Nanobody variants against an aminoglycoside resistance protein

The target is an aminoglycoside resistance protein from Nocardioides, or possibly one domain of it. Its site is a mostly helical surface that mixes acidic, basic and hydrophobic side chains.

Target sequence: MARSLVGEWGLTPDPDEDWGRSSHVVPVRTADGVPAVLKVATADPGTEHAALALQHWGGRGAVRLLRADPRRRAVLLERLERRDLTQDWDVHACEAVADLYRLLHVPAPPQLRPLTEHVGRHVDRLAALPRDAPLPRRMVEQCLAHLRDLGADTASTGTLVHGDLHYGNVLADTTGEWVAIAPQALSGDPHWEPAPLLWNRLEEAEGDVRRTVRVRFETVVDAAGLDEDRARAWAVVRLVLNAFWSVRSERPDPAYVTRMLTVLKAVQS

Starting nanobody (VHH): QLQLVESGGGLVQAGGSMRLSCAASRNDDFRSRGWHRQAPGKQRELVAKIIRTLTIHADSVKGRFTISRDNTKNTVYLQMNSLKVEDTAVYYCAAMIRETLETYWGQGTQVTVSS

Co-folded model of the target and the binder:
């Protein structure tokens, strides 16, 4: 699939660059010799509007979109450096992510799905979970309460949010500036954004997951000037929904569920 | 208007100690209080911060610097021990007001560590 677009778009594979080995990500050069990356996403609903979001950002805080075919979920992107935030000190990484929020959190274009619809479609199935499910009923009820309050608030929608902004989705450009990649964009609430920092890169938290999660949450919320109670409410919703989706998947991952619940307890401590 | 006033800076020999103070002119409910520093030709960097009850120190100062606060005096402190020439910088205090989420900065105080 990606290789047919190489010919159609007049691109040249770049054999000197081994940026990715997936059939969905191909390092290329344009006809003018500009280094780029051709990415063909799967038909995952989370990536449906990635090109629209990248175009809307226009290369400010996010990777520059060179060309797109939304029907084939194909994008041609500027090529970035391989350096990402996974190697940086956790506090600096959280601050870098918070700095990106200022560039990314602009008014959303009207085509993006509202965050309240994105989360609201799960309410009935979440409420109907059996009491013996590997997702404690108290946490389900907490999530449902937050969804009622947040769903009634017009501030919960209207801002373009990245949706998956964490260490591995922040790369350096050729000038050394941090830029976001791989959006799961919604018309949402800036307070939805911090949660991916909380559950990624947890292997370094050996011995003190609670402190690690608290340092990340408090750092990013402080640096971004966010309301901590609202950010915590959205983090609870996200973590419960992540666990819920895993519990209901065709291939449940109990370790992932445990991780989401551990982070959930830590963010509230 | 909220004002932050740093004091305690100056010249100190390597291996020595120094304590910086930052007094706030109002008794606001602060989300965070902290210290940053900027050496000549470098970007400003976090040194230490208190966010609610959580204390954070940069790796470069862990074990040597300690941030603390005295709420009765509206003051935060930075105790700097085992000072190195690399610690030479202008030190700025910062505070964020919880209700408004606005951050205020002090004017800065010079710390110079000589060999």
């Amino acid at each position: 699939m990606a290789r047919s677009l190489v010919g159609e778009w007049g691109l040249t594979p770049d054999p000197d660059e081994d940026w990715g080995r997936s059939s969905h990500v191909v390092p290329v050069r344009t006809a003018d010799g500009v280094p780029a990356v051709l990415k063909v996403a799967t038909a995952d609903p989370g990536t449906e509007h990635a090109a629209l979001a990248l175009q809307h950002w226009g290369g400010r805080g996010a990777v520059r979109l060179l060309r797109a075919d939304p029907r084939r979920r194909a994008v041609l992107l500027e090529r970035l450096e391989r350096r990402d935030l996974t190697q940086d000190w956790d506090v600096h990484a959280c601050e870098a992510v918070a700095d990106l929020y200022r560039l990314l959190h602009v008014p959303a274009p009207p085509q993006l799905r509202p965050l309240t619809e994105h989360v609201g479609r799960h309410v009935d199935r979440l409420a109907a979970l059996p009491r013996d499910a590997p997702l404690p009923r108290r946490m389900v009820e907490q999530c449902l309460a937050h969804l009622r309050d947040l769903g009634a608030d017009t501030a919960s929608t209207g801002t373009l949010v990245h949706g998956d902004l964490h260490y591995g989705n922040v790369l350096a450009d050729t000038t050394g500036e941090w830029v976001a990649i791989a959006p799961q964009a919604l018309s949402g609430d800036p307070h939805w954004e911090p949660a991916p920092l909380l559950w990624n890169r947890l292997e370094e938290a050996e011995g003190d997951v609670r402190r690690t999660v608290r340092v990340r949450f408090e750092t990013v919320v402080d640096a971004a000037g966010l309301d901590e109670d609202r950010a915590r409410a959205w983090a609870v919703v996200r973590l419960v929904l992540n666990a819920f989706w895993s519990v209901r998947s065709e291939r449940p991952d109990p370790a992932y569920v445990t991780r989401m619940l551990t982070v959930l307890k830590a963010v509230q401590s | 208007q909220l004002q932050l006033v740093e004091s305690g800076g100056g010249l100190v020999q390597a291996g020595g100690s120094m304590r910086l103070s930052c007094a706030a002119s109002r008794n606001d409910d602060f989300r965070s209080r902290g210290w940053h520093r900027q050496a000549p030709g470098k970007q400003r960097e976090l040194v230490a911060k208190i966010i609610r009850t959580l204390t954070i120190h940069a790796d470069s100062v862990k074990g040597r610097f300690t941030i603390s606060r005295d709420n009765t005096k509206n003051t935060v402190y930075l105790q700097m021990n085992s000072l190195k020439v690399e610690d030479t910088a202008v030190y700025y205090c910062a505070a964020m007001i919880r209700e408004t989420l606005e951050t205020y900065w002090g004017q800065g105080t010079q710390v110079t560590v000589s060999s």

The site includes target residues Trp89, Val91, Glu95 and Arg102, along with much of the stretch from Arg211 to Arg232. The binder meets it with three variable loops, CDR1, CDR2 and CDR3. All structures here are modeled, and all effects on binding are computed estimates that no experiment has tested. Each candidate mutates the running best, which is initially the starting nanobody.

1. This candidate combines S32W in CDR1 with R52H in CDR2. Binder Ser32 hydrogen-bonds to target Asp222, and binder Arg52 forms a salt bridge with target Glu228. With both mutations, the predicted association seems to deteriorate. The model gives no reliable pose, so the new contacts are unknown. Crowding by tryptophan or loss of the positive charge could be responsible.

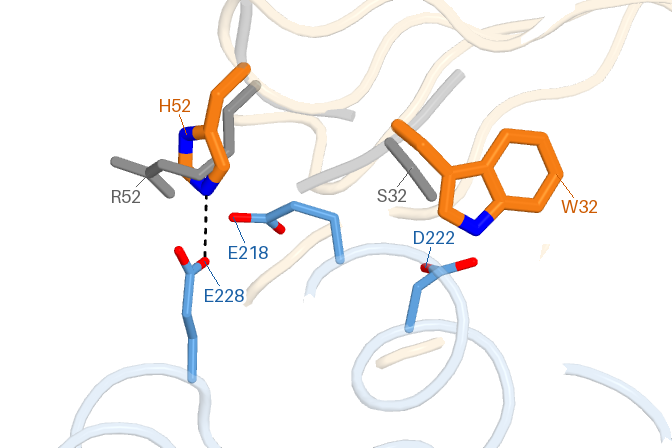
S32W and R52H are shown with target Glu218, Asp222 and Glu228, with old side chains gray, new ones orange and target residues blue. These views use one predicted model apiece and draw its polar contacts as dashes; some don't hold up in repeat predictions, and the text doesn't count them.

2. R31K changes a CDR1 arginine that forms salt bridges with target Glu218 and Glu228, hydrogen-bonds to the Glu218 backbone and lies against Asp222. When R31K is modeled, the complex is destabilized, and the binder's placement becomes uncertain. Lysine keeps the charge, which suggests that arginine's reach and its several hydrogen-bond donors also matter.

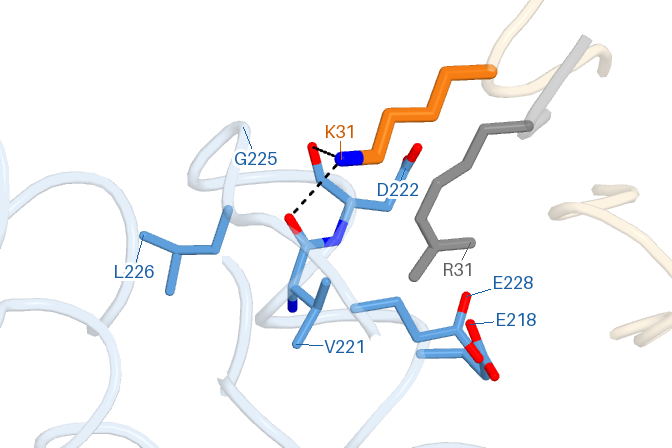
R31K is shown with target residues including Glu218, Asp222 and Glu228.

3. R31Y replaces the same arginine, while L54N replaces a CDR2 leucine resting on target Val215 and Glu218. As far as predicted binding goes, the pair is detrimental. No dependable pose emerges. Giving up a charge and a nonpolar contact could each be costly, but the two effects cannot be separated.

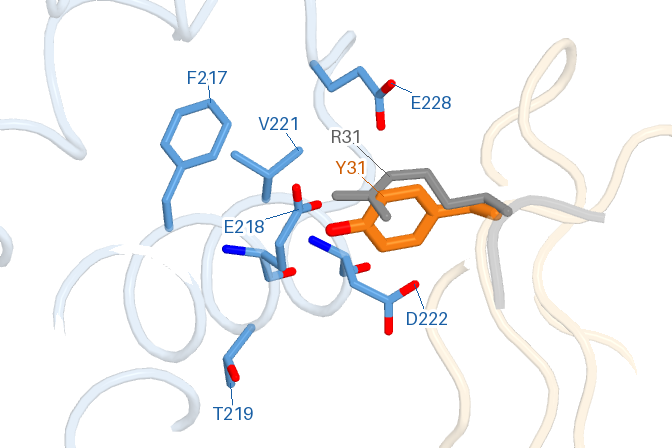
R31Y is laid onto the earlier design's pose, near target Glu218, Asp222 and Glu228.

4. R52K alters the arginine paired with target Glu228, and M96R replaces a CDR3 methionine that only grazes target Asp222 and Gly225. This variant's predicted binding is far stronger than that of the running best, and both mutations are carried forward. Binder Lys52 keeps the Glu228 salt bridge, though it sits near the like charge of target Arg232. Binder Arg96 bridges to target Glu95 and Asp222 and touches Ala223, while binder Ile56 gains contact with target Val215. A new polar partner for these acids plausibly helps, although neither mutation is tested alone.

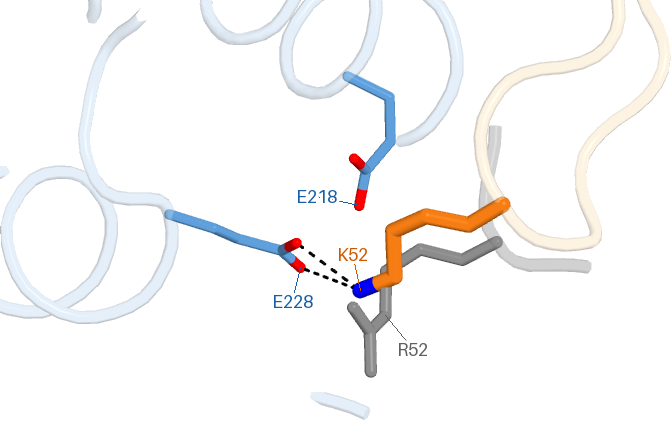
R52K is shown with target Glu218 and Glu228.

5. I56F changes a CDR2 isoleucine nestled against target Trp89, Val91 and Val215. With I56F, the modeled association seems to deteriorate sharply. Phenylalanine touches the same three residues, while binder Arg96 loses its bridge to target Glu95 and binder Lys49 gains one to target Asp222. The larger, flat ring may fit this hydrophobic patch only by shifting the rest of the binder.

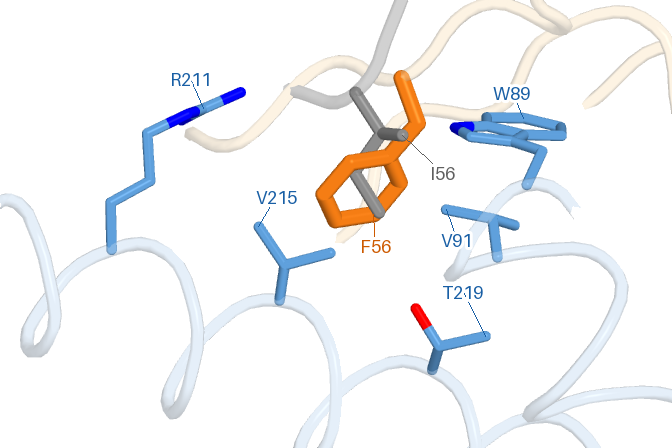
I56F is shown with target residues including Trp89, Val91 and Val215.

6. S32E replaces the serine that hydrogen-bonds to target Asp222. When it is modeled, the complex is greatly destabilized and has no trustworthy pose. Glutamate probably brings both excess bulk and a repelling charge next to that aspartate. Together with the tryptophan candidate, this suggests a preference for a small hydrogen-bond donor.

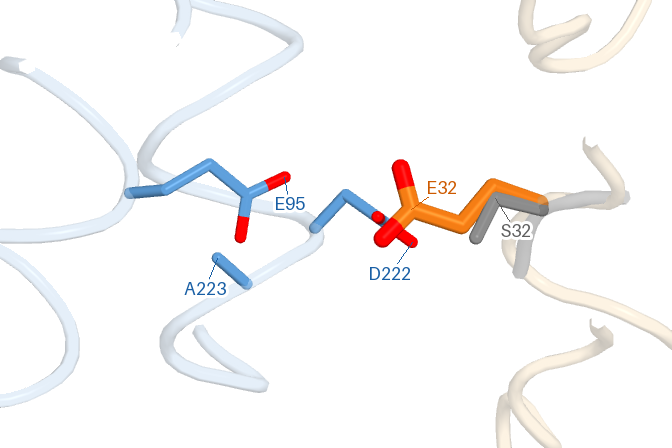
S32E is laid onto the earlier design's pose, with target Glu95, Asp222 and Ala223.

7. K49S changes a CDR2 lysine that, in the running best, forms a salt bridge with target Glu95. For predicted binding, the mutation is strongly detrimental. Serine makes no lasting contact, binder Arg96 also loses target Glu95, and binder Ile56 loses target Val215. A long, positive side chain is apparently needed to reach the acids, and it may hold other contacts in register.

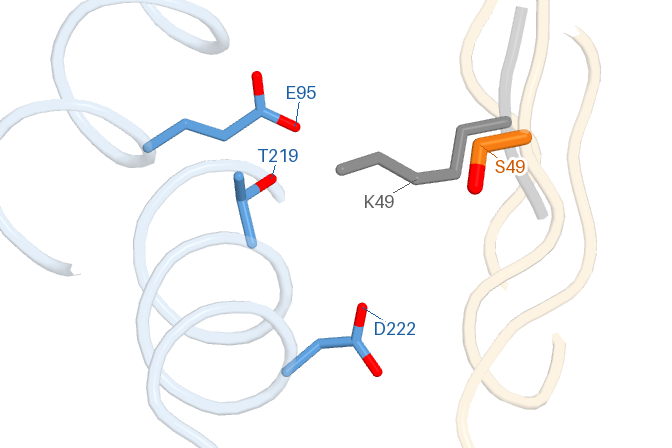
K49S is shown with target Glu95, Thr219 and Asp222.

8. I97V and L101T both lie in CDR3, where Ile97 has no persistent target contact and Leu101 leans on target Arg102. This variant's computed binding is stronger than that of the running best, so both mutations are kept. Binder Val97 still makes no steady contact, binder Thr101 settles against target Ala224, and binder Arg96 adds packing against target Asp222. The smaller side chains may let the loop seat better, but their separate contributions are unknown.

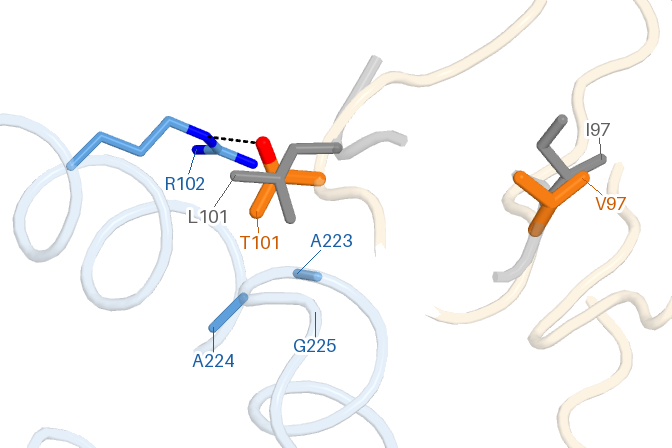
I97V and L101T are shown with target Arg102, Ala223, Ala224 and Gly225.

9. R96N replaces the arginine that bridges to target Glu95 and Asp222 and touches Ala223. With R96N, the predicted association seems to hold, and the running best stays unchanged. Asparagine hydrogen-bonds to and rests against target Asp222, which also gains a bridge from binder Lys49, while binder Arg31 loses two hydrogen bonds to the target backbone. Bonding to Asp222 may therefore matter more here than carrying a positive charge.

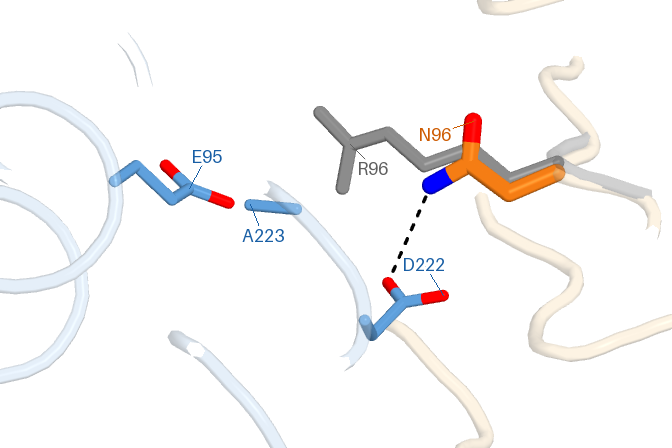
R96N is shown with target Glu95, Asp222 and Ala223.

10. I51W and A58D change CDR2, where Ile51 lies against target Glu218 and Asp222, and Ala58 against target Trp89. When the pair is modeled, the complex is greatly destabilized. Binder Trp51 contacts target Glu218 and Thr219 and hydrogen-bonds to Asp222, but binder Asp58 only brushes target Trp89. Binder Lys52 and Arg96 lose their bridges to target Glu228 and Glu95, respectively. The bulky ring may displace its neighbors, or the added acid may suit the nonpolar patch poorly.

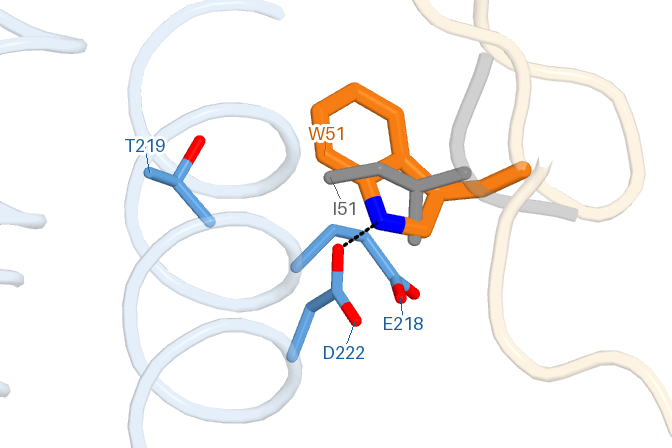
I51W is shown with target Glu218, Thr219 and Asp222.

11. I51L changes only the isoleucine beside target Glu218 and Asp222. As far as computed binding goes, it is neutral, and it is not carried forward. Leucine keeps both contacts and adds target Thr219, and other binder residues gain polar contacts. The position seems to tolerate a similarly sized aliphatic group, and extra contacts need not mean a better design.

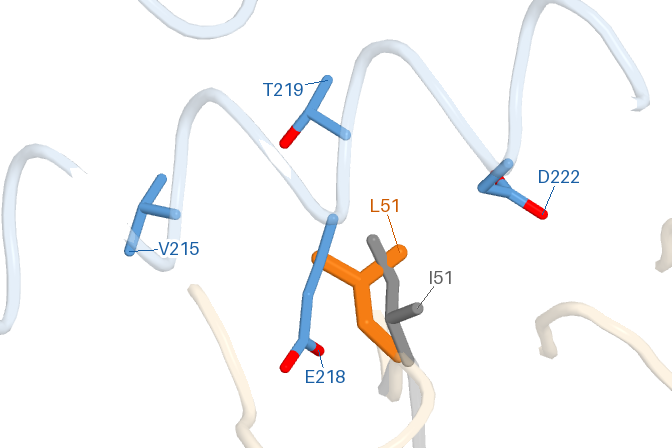
I51L is shown with target Val215, Glu218, Thr219 and Asp222.

12. R96D replaces the arginine paired with target Glu95 and Asp222, and T101Q replaces the threonine on target Ala224. This variant's predicted binding is far weaker than that of the running best. Binder Asp96 sits close to target Asp222, binder Gln101 moves onto target Gly225, and binder Arg31 loses hydrogen bonds to the target backbone. Since neutral asparagine is tolerated at position 96, repulsion between the aspartates is a likelier cause than the lost bridges, though T101Q may contribute.

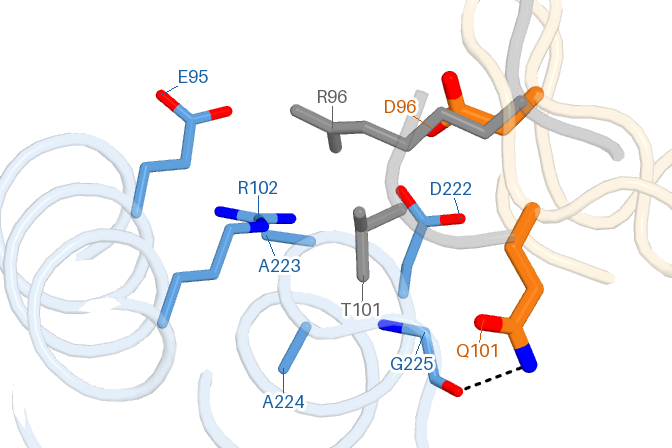
R96D and T101Q are shown with target residues including Glu95, Asp222, Ala224 and Gly225.

13. R33M changes a CDR1 arginine that has no consistent contact with the target. With R33M, the predicted association seems to improve, and this candidate becomes the running best. Methionine makes no steady contact either. Binder Arg31, however, trades hydrogen bonds to the backbone of target Val221 and Leu226 for salt bridges with Glu218 and Glu228, while binder Glu99 approaches the like charge of target Asp227. The benefit is presumably indirect, perhaps through the shape of CDR1.

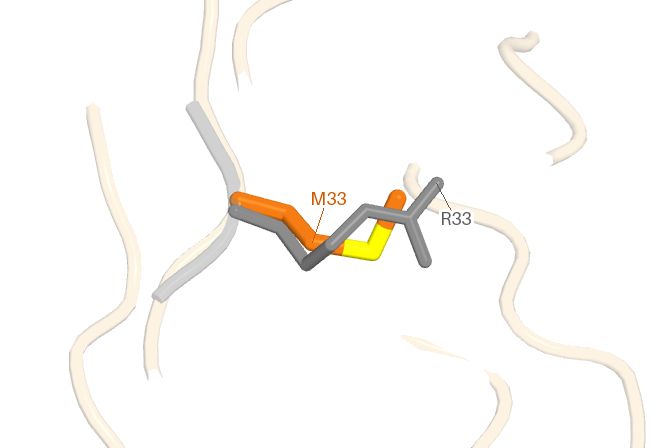
R33M is shown, with no target residue near enough to be drawn.

14. L54K replaces the leucine on target Val215 and Glu218, and T100L replaces a CDR3 threonine that skims target Asp222 and Gly225. When both are modeled, the complex is greatly destabilized, and the binder cannot be placed with confidence. Both candidates that make position 54 polar lose ground, which hints that target Val215 prefers a nonpolar neighbor, but each carries a second mutation.

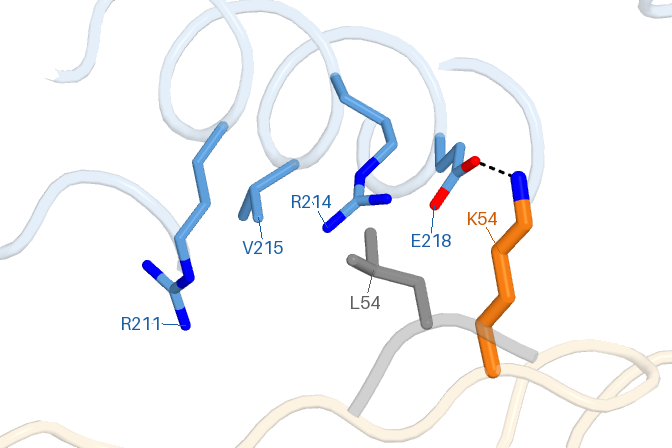
L54K is shown with target Arg211, Arg214, Val215 and Glu218.

The best design overall is candidate 13, which carries R33M, R52K, M96R, I97V and L101T. It is predicted to bind far better than the starting nanobody, and its interface is modeled with confidence.

Final sequence: QLQLVESGGGLVQAGGSMRLSCAASRNDDFRSMGWHRQAPGKQRELVAKIIKTLTIHADSVKGRFTISRDNTKNTVYLQMNSLKVEDTAVYYCAARVRETTETYWGQGTQVTVSS

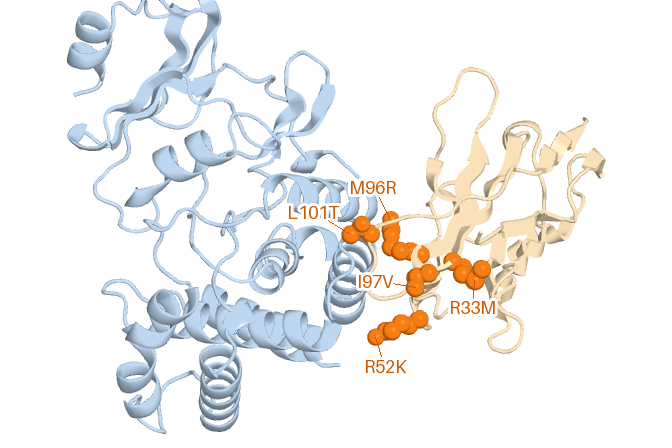
The whole final complex is shown with the target pale blue, the binder pale orange and the side chains that differ from the start as orange spheres.

The predictions favor a binder that meets target Glu95, Glu218, Asp222 and Glu228 with positive charges and hydrogen-bond donors. On the binder, that means arginine at 31, a small serine at 32, lysine at 49, a basic residue at 52, and arginine or asparagine at 96. Aliphatic side chains complete the interface: isoleucine or leucine at 51, leucine at 54, and isoleucine at 56 against target Trp89, Val91 and Val215. Methionine at binder position 33 is also favored, as is the pairing of Val97 with Thr101.

The predictions argue against replacing binder Arg31 even with lysine, trading Lys49 for a short side chain, or placing an acid beside target Asp222. They also disfavor phenylalanine at binder position 56 and, less certainly, bulky rings at 32 and 51 or polar side chains at 54.